# A nanobody against a DUF4258 protein

Our target is a DUF4258 domain-containing protein from an Anaerolineae bacterium. Its binding site combines a short helical stretch with neighbouring strands and loops.

Here is the target: MTHIIRAHNIDYIVRVHALDNMRERFISDELVIKTLEEGELIEQAHGNDLCELHYFDDYFQEIVVIRVAVNEPQKAIITVIDDTRPKKE

And here is our starting nanobody: QVKLEESGGGLVQAGGSLRLSCAASGRTDGIKVMGWFRQTPGKERELVAAIWYYDGTTHYADSVKGRFTISRDNAKSTVYLQMNSLKPEDTAVYYCAAKVRGLRDNYWGPGTQVTVSS

Here is the predicted structure of the unmutated complex.
């Protein structure tokens, strides 16, 4: 029932909304971890940090864009979004 | 555009096995992930299993781990779900889904019914 993702040696509880979106969009735990550990902090508001990862998928020749919103006081992942856009080529 | 068609559903006794197939046709060269979802009436679809085409990594729902196996053929246009040790709670409509490069929404098949009787 409770899904936990460990990033930066911190356990984050994945809220139901975020987990549902991960499952529907085929977003792996590994990609969420990569976003939190290697992504850029692009917004902080209302206790939430928004991290964004841009990485080049060499196999499919696309830039993948993932965003993860984390509530740091609660150690909770509240949103996971695939925001990939095919316009950089 | 990609078209997905499931097959292999049916009625089976508890403890039995079924093998589902999902054939993808059309422009299949951009498929990144294929997977199986299932849905019972009144509930949201749940992910059952997925396979990533890049490296063959698989994912399984906890409820099916050790019983179900996702695989794909050498042509990489068909995926399978081998379902062993079936339980009545596995009864659902099973949908094939594909995530394609450059698109956010999945392609979906029409679904196939699996019914496990006690």
């Amino acid at each position: 029932m409770t899904h936990i993702i460990r990033a930066h040696n911190i356990d984050y509880i994945v809220r139901v909304h975020a987990l549902d979106n991960m499952r529907e969009r085929f977003i792996s735990d590994e990609l969420v971890i990569k976003t939190l550990e290697e992504g850029e902090l692009i917004e902080q508001a209302h206790g939430n940090d928004l991290c964004e990862l841009h990485y080049f998928d060499d196999y499919f020749q696309e830039i993948v864009v993932i965003r993860v919103a984390v509530n740091e006081p609660q150690k909770a992942i509240i949103t996971v979004i695939d925001d990939t856009r095919p316009k950089k080529e | 555009q990609v078209k997905l068609e499931e097959s292999g559903g049916g009625l089976v006794q508890a403890g039995g096995s079924l093998r589902l197939s999902c054939a993808a046709s059309g422009r299949t060269d951009g498929i990144k992930v294929m997977g199986w979802f299932r849905q019972t009436p009144g509930k949201e679809r749940e992910l059952v299993a997925a396979i990533w085409y890049y490296d063959g990594t698989t994912h399984y729902a906890d409820s099916v781990k050790g019983r179900f196996t996702i695989s794909r053929d050498n042509a990489k246009s068909t995926v399978y779900l081998q379902m062993n040790s079936l339980k009545p709670e596995d009864t659902a409509v099973y949908y094939c889904a594909a995530k394609v490069r450059g698109l956010r929404d999945n392609y979906w098949g029409p679904g196939t019914q699996v019914t496990v009787s006690s």

Numbering runs sequentially along each chain, without an antibody scheme. Every structure and every change in binding here is computed, not measured.

The target offers R23, E24 and R25 on the helix, F26, Y59 and F60 in loops, and E62 and D82 on strands. Every replacement is in the nanobody, and each variant is built on and compared with the best design so far, the baseline.

## CDR3 and the surroundings of target F26

We begin with L103->V, at a CDR3 leucine with no lasting hold on the target. Predicted affinity is higher, and valine enters the baseline. It makes no steady contact either, so the contacts don't explain the gain.

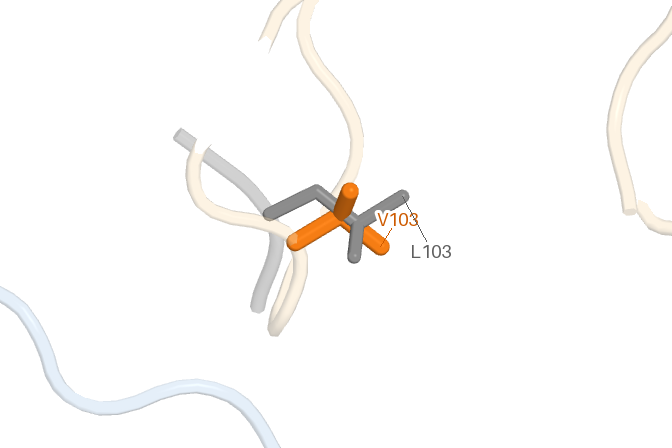
L103->V, with the old side chain gray and the new one orange; target residues, blue in these close-ups, are too distant to appear here. Here and below, any dashes link polar atoms that lie close in one sampled model; the discussion ignores those that don't recur across predictions.

Now take G30->M + A97->I + R101->G + G102->D. On the target, G30 grazes F60, A97 rests against F26, R101 touches F60 and E62, and G102's backbone hydrogen-bonds to E62. This variant ranks far lower. D102 reaches target K87 but puts its negative charge beside target E62. Repulsion is plausible, though no replacement is isolated.

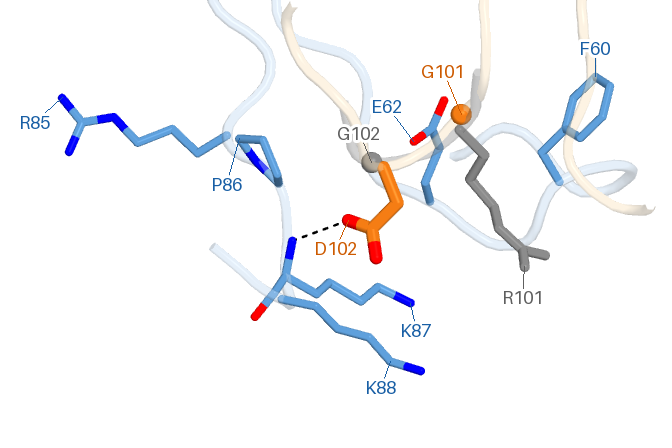
G102->D + R101->G, near target F60, E62 and K87.

In CDR2, A50->E changes an alanine lying against target F26. The modelled interface deteriorates sharply. Glutamate still meets the ring, and burying a carboxylate against that nonpolar surface is probably costly.

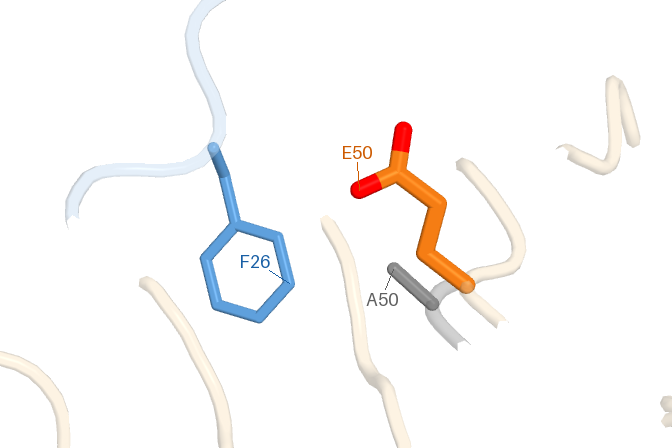
A50->E beside target F26.

What about K99->R? This CDR3 lysine engages the target three ways: a hydrogen bond to R25's backbone, packing against F26, and a salt bridge with D82. The variant is predicted to bind worse. Arginine keeps all three, with its charge near target R25; perhaps its broader head fits less comfortably.

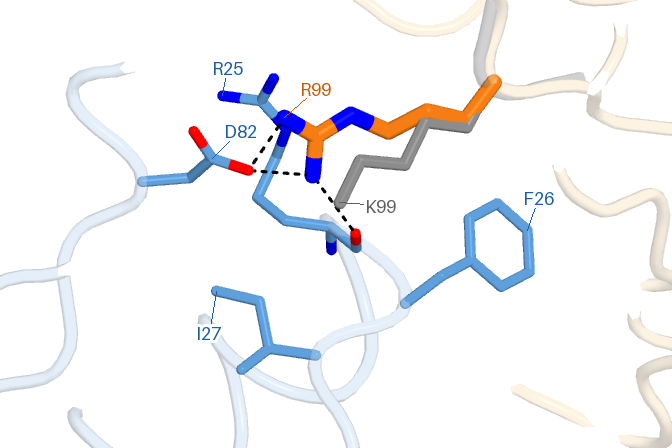
K99->R among target R25, F26 and D82.

R101->A shortens a CDR3 arginine that leans on target F60 and E62 and hydrogen-bonds to the former's backbone. It ranks higher, and we carry it forward. Alanine still touches target F60, while binder K99 gains packing with target R25, despite their like charges, and binder R104 with target P86. Shedding the long side chain may let the loop settle.

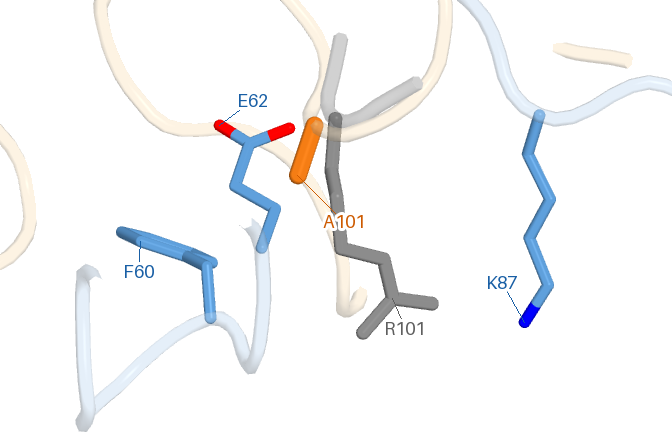
R101->A with target F60, E62 and K87.

G35->N adds a side chain where CDR1 only brushes target F26. Predicted affinity is much lower. The binder can no longer be placed reliably, so we have no new contacts to read; there may simply be too little room.

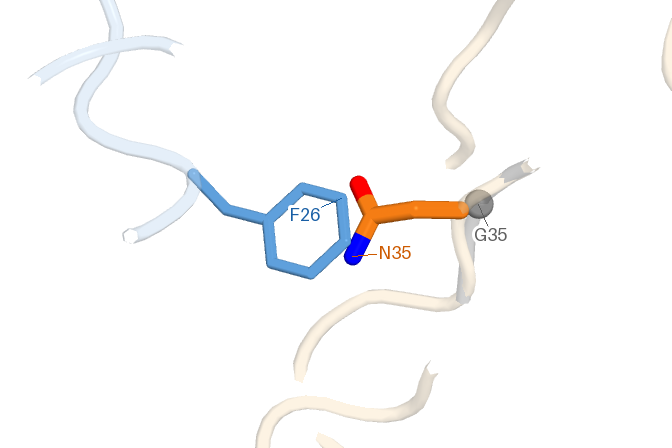
G35->N, laid onto the earlier design's pose, near target F26.

## Across the three binding loops

Consider D29->F + H59->N + G102->R + N106->D. D29 and H59 skim target F60 and R23, respectively. G102's backbone bonds to target E62 and K87, and N106 touches target E24, R25 and F26. The result is a far poorer predicted binder, with no dependable placement. Disturbed CDR3 hydrogen bonds could be responsible, but we cannot separate the replacements.

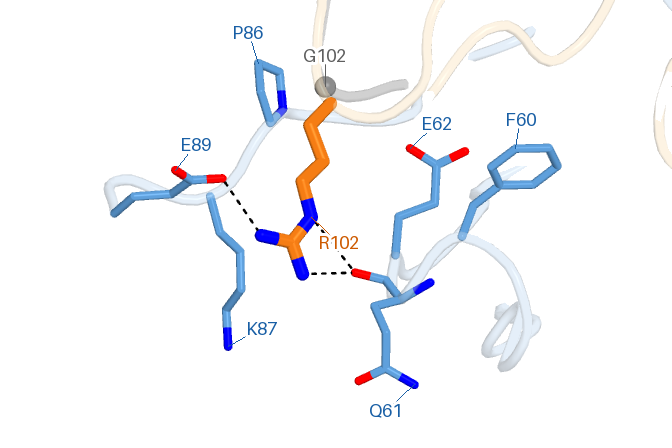
G102->R, with target residues including E62 and K87.

K99->M removes the charge from the lysine that contacts target R25, F26 and D82. It ranks lower. Methionine preserves packing against the first two but loses the hydrogen bond and salt bridge. Together with the arginine result, this suggests that both lysine's charge and its shape matter.

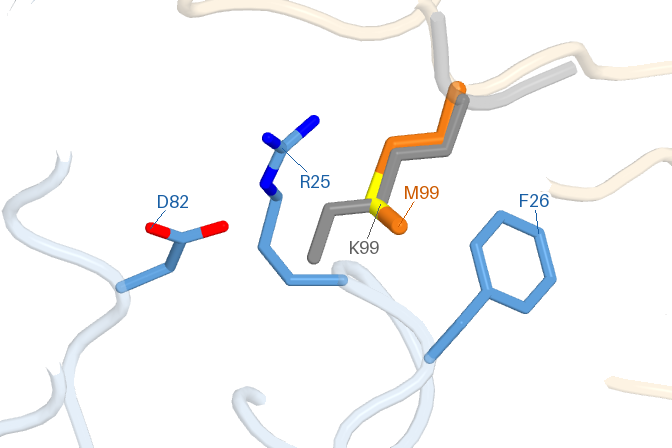
K99->M beside target R25, F26 and D82.

Next is G30->I + I31->V + H59->E + A101->Y. G30 and I31 lightly touch target F60, A101 packs against it, and H59 grazes target R23. The variant is predicted to bind much worse. Its position on the target is uncertain, so contacts cannot tell us why.

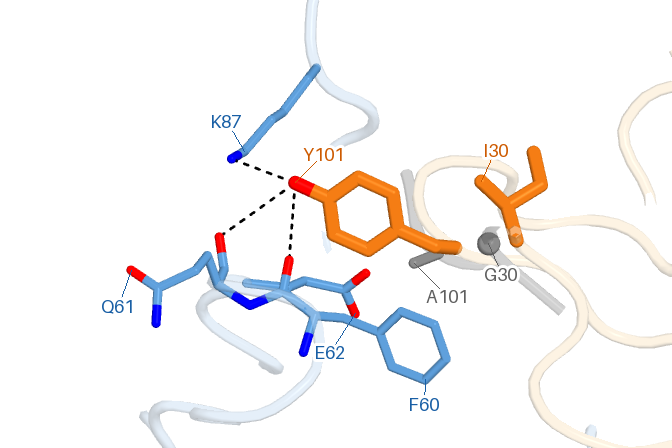
A101->Y + G30->I, with target F60, E62 and K87.

Y54->H + D55->K + G56->P + T58->L rewrites part of CDR2. Of these residues, only Y54 has a steady contact, with target Y59. The modelled interface improves, and all four join the baseline. H54 hydrogen-bonds to target Y59 and packs against both it and target F60, while binder W52 gains target S28. Histidine's compact, polar ring may suit this patch, but the credit belongs to the group.

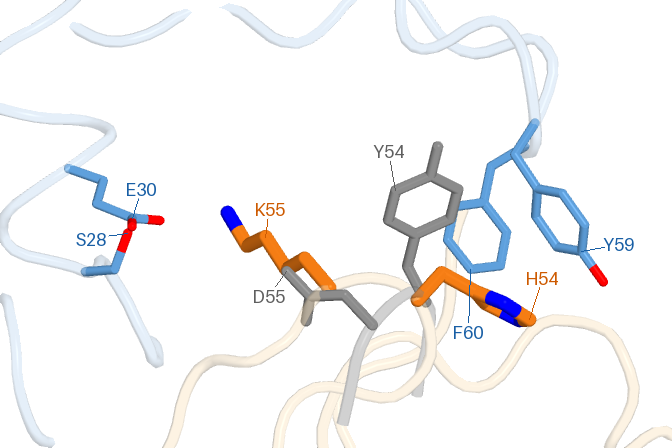
Y54->H + D55->K, near target S28, Y59 and F60.

## Facing the target's aromatic rings

W52->L replaces the CDR2 tryptophan lying against target F26 and S28. Predicted affinity is lower. Leucine makes no stable contact, and binder A97 and N106 also lose their packing with target F26. It probably lacks the reach of the indole ring.

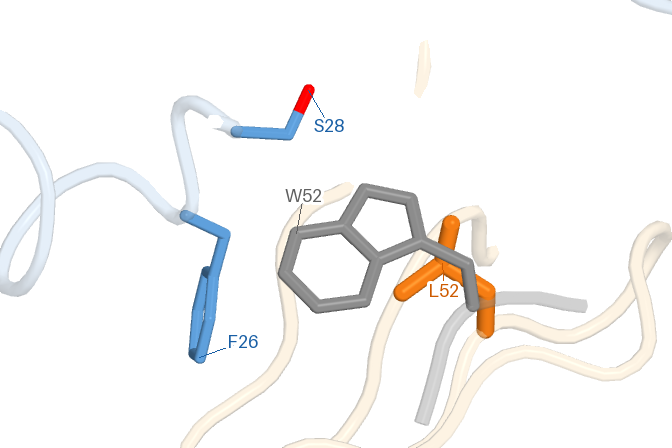
W52->L with target F26 and S28.

Now we take I31->V alone, at a CDR1 residue just brushing target F60. It ranks about the same, and the baseline stays. Valine keeps that glancing touch, though binder H54 loses its hydrogen bond to target Y59. The extra methyl group seems to matter little.

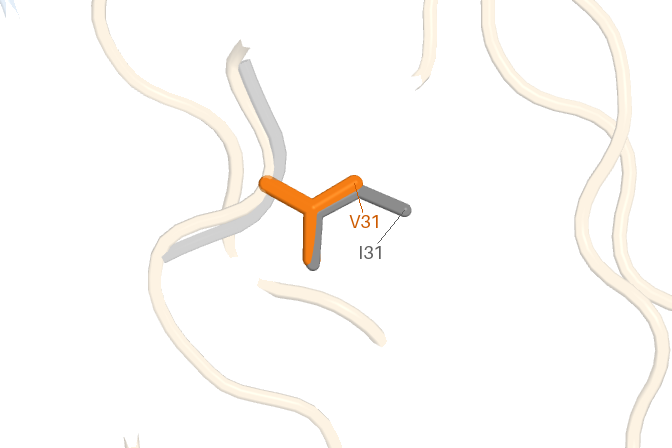
I31->V, with no target residue near enough to draw.

A101->Y, also alone, enlarges the alanine resting on target F60. This is a poorer predicted binder. Tyrosine touches target F60, E62 and K87, hydrogen-bonding to the last, but binder W52 loses target S28 and binder H54 loses its hydrogen bond. Bulk here may shift the nanobody, buying local contacts at CDR2's expense.

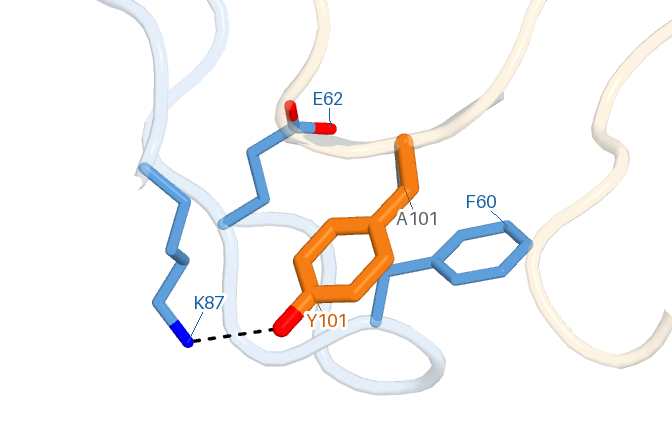
A101->Y among target F60, E62 and K87.

With W52->M, a flexible chain replaces the ring that meets target F26 and S28. The modelled interface deteriorates. Like leucine, methionine finds no lasting contact, and binder A97 and N106 again lose target F26. Hydrophobicity alone seems insufficient without tryptophan's broad face.

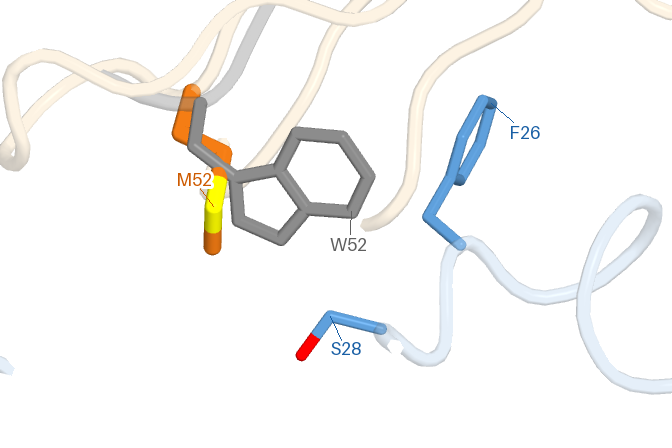
W52->M with target F26 and S28.

## The target's helix and its F60 loop

N106->P changes a CDR3 asparagine that hydrogen-bonds to the backbone of target E24 and touches target F26. It is predicted to bind worse. Proline keeps the ring contact but cannot donate a hydrogen bond, which likely explains the cost. Binder H54's bond to target Y59 also disappears.

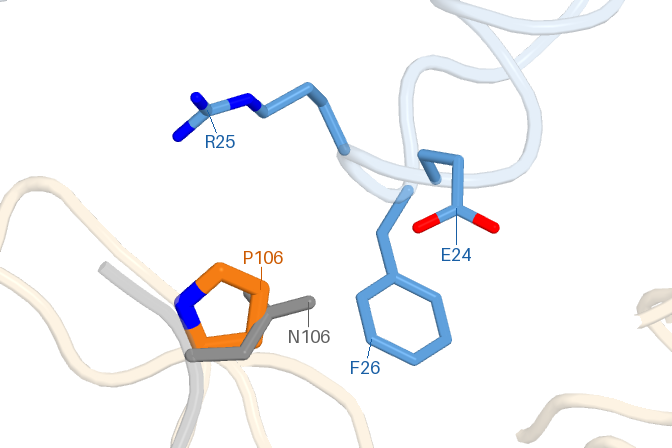
N106->P beside target E24, R25 and F26.

In G30->Y + K55->R + K99->R + D105->Y, G30 grazes target F60, K55 has no steady partner, K99 holds target R25, F26 and D82, and D105 skims target R25. The variant ranks far lower, and no trustworthy arrangement emerges. K99->R was unfavorable alone and may contribute, but the others' share is unknown.

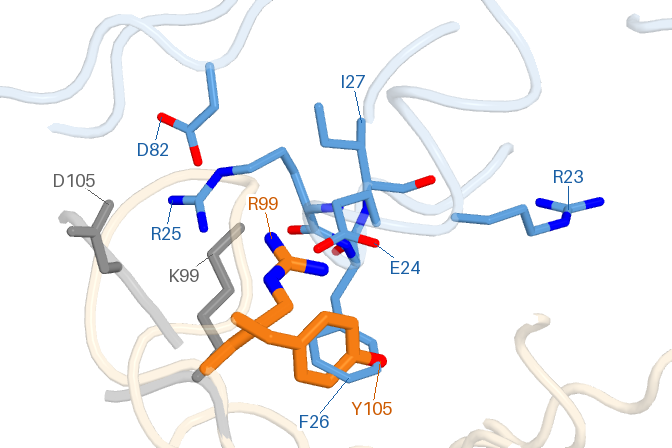
K99->R + D105->Y, laid onto the earlier design's pose, near target R25, F26 and D82.

D29->P puts proline where a CDR1 aspartate scarcely reaches target F60. Predicted affinity is essentially unchanged, so we keep the baseline. Proline's contact is just as faint, suggesting that this position contributes little.

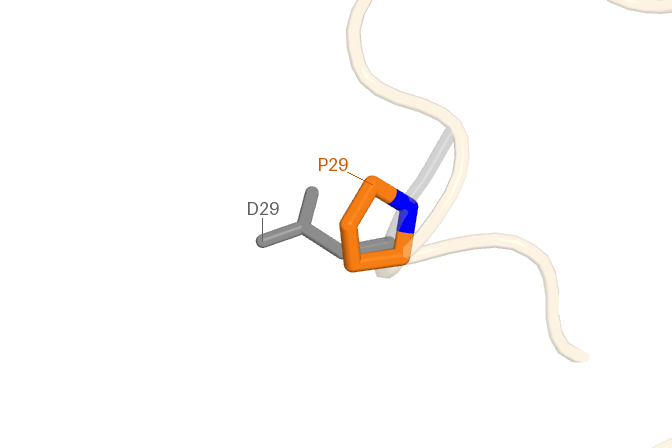
D29->P, with no target residue close enough to show.

Now consider G30->M + K32->H + K55->R + K99->A. G30 brushes target F60, and K55 lacks a stable contact. K32 and K99 form salt bridges with target E62 and D82 and lie against target F60 and F26, respectively. Predicted affinity is far lower, and the complex cannot be modelled with confidence. Removing both bridging lysines is a likely cause, though the combination cannot prove it.

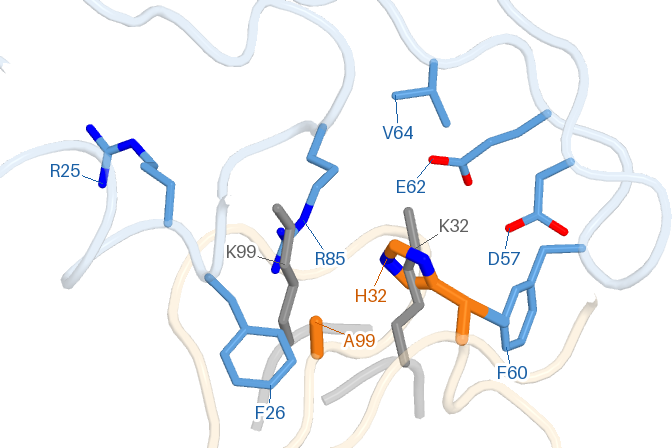
K32->H + K99->A, with target residues including F26, F60, E62 and D82.

## The whole interface

Our best design carries L103->V, R101->A and Y54->H + D55->K + G56->P + T58->L. It ranks far higher than the start, and its interface is predicted with confidence.

Its sequence is: QVKLEESGGGLVQAGGSLRLSCAASGRTDGIKVMGWFRQTPGKERELVAAIWYHKPTLHYADSVKGRFTISRDNAKSTVYLQMNSLKPEDTAVYYCAAKVAGVRDNYWGPGTQVTVSS

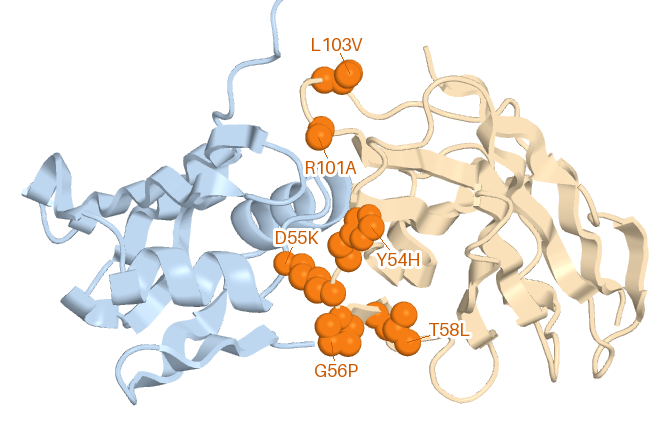
The final complex, target pale blue and binder pale orange, with side chains that differ from the start as orange spheres.

So what does this target want? The predictions favor a close, largely nonpolar cradle for target F26, built from binder V33, F37, A50, W52 and A97. Keep the binder's broad aromatic ring at 52, a small uncharged residue at 50, and glycine at nearby 35.

Around that cradle, they favor specific polar partners. Binder K99 pairs with target D82, and binder N106 donates a hydrogen bond to target E24's backbone. Binder K32 and the backbone of G102 engage target E62, though neither is tested alone. Beside target Y59 and F60, the preferred binder has alanine at 101 and the revised CDR2, including histidine at 54.

They disfavor an acid against target F26, bulk at binder position 101, and trading binder K99 for arginine or methionine. And extra contacts at one position need not make a better predicted binder, so always look at what the rest of the interface gives up.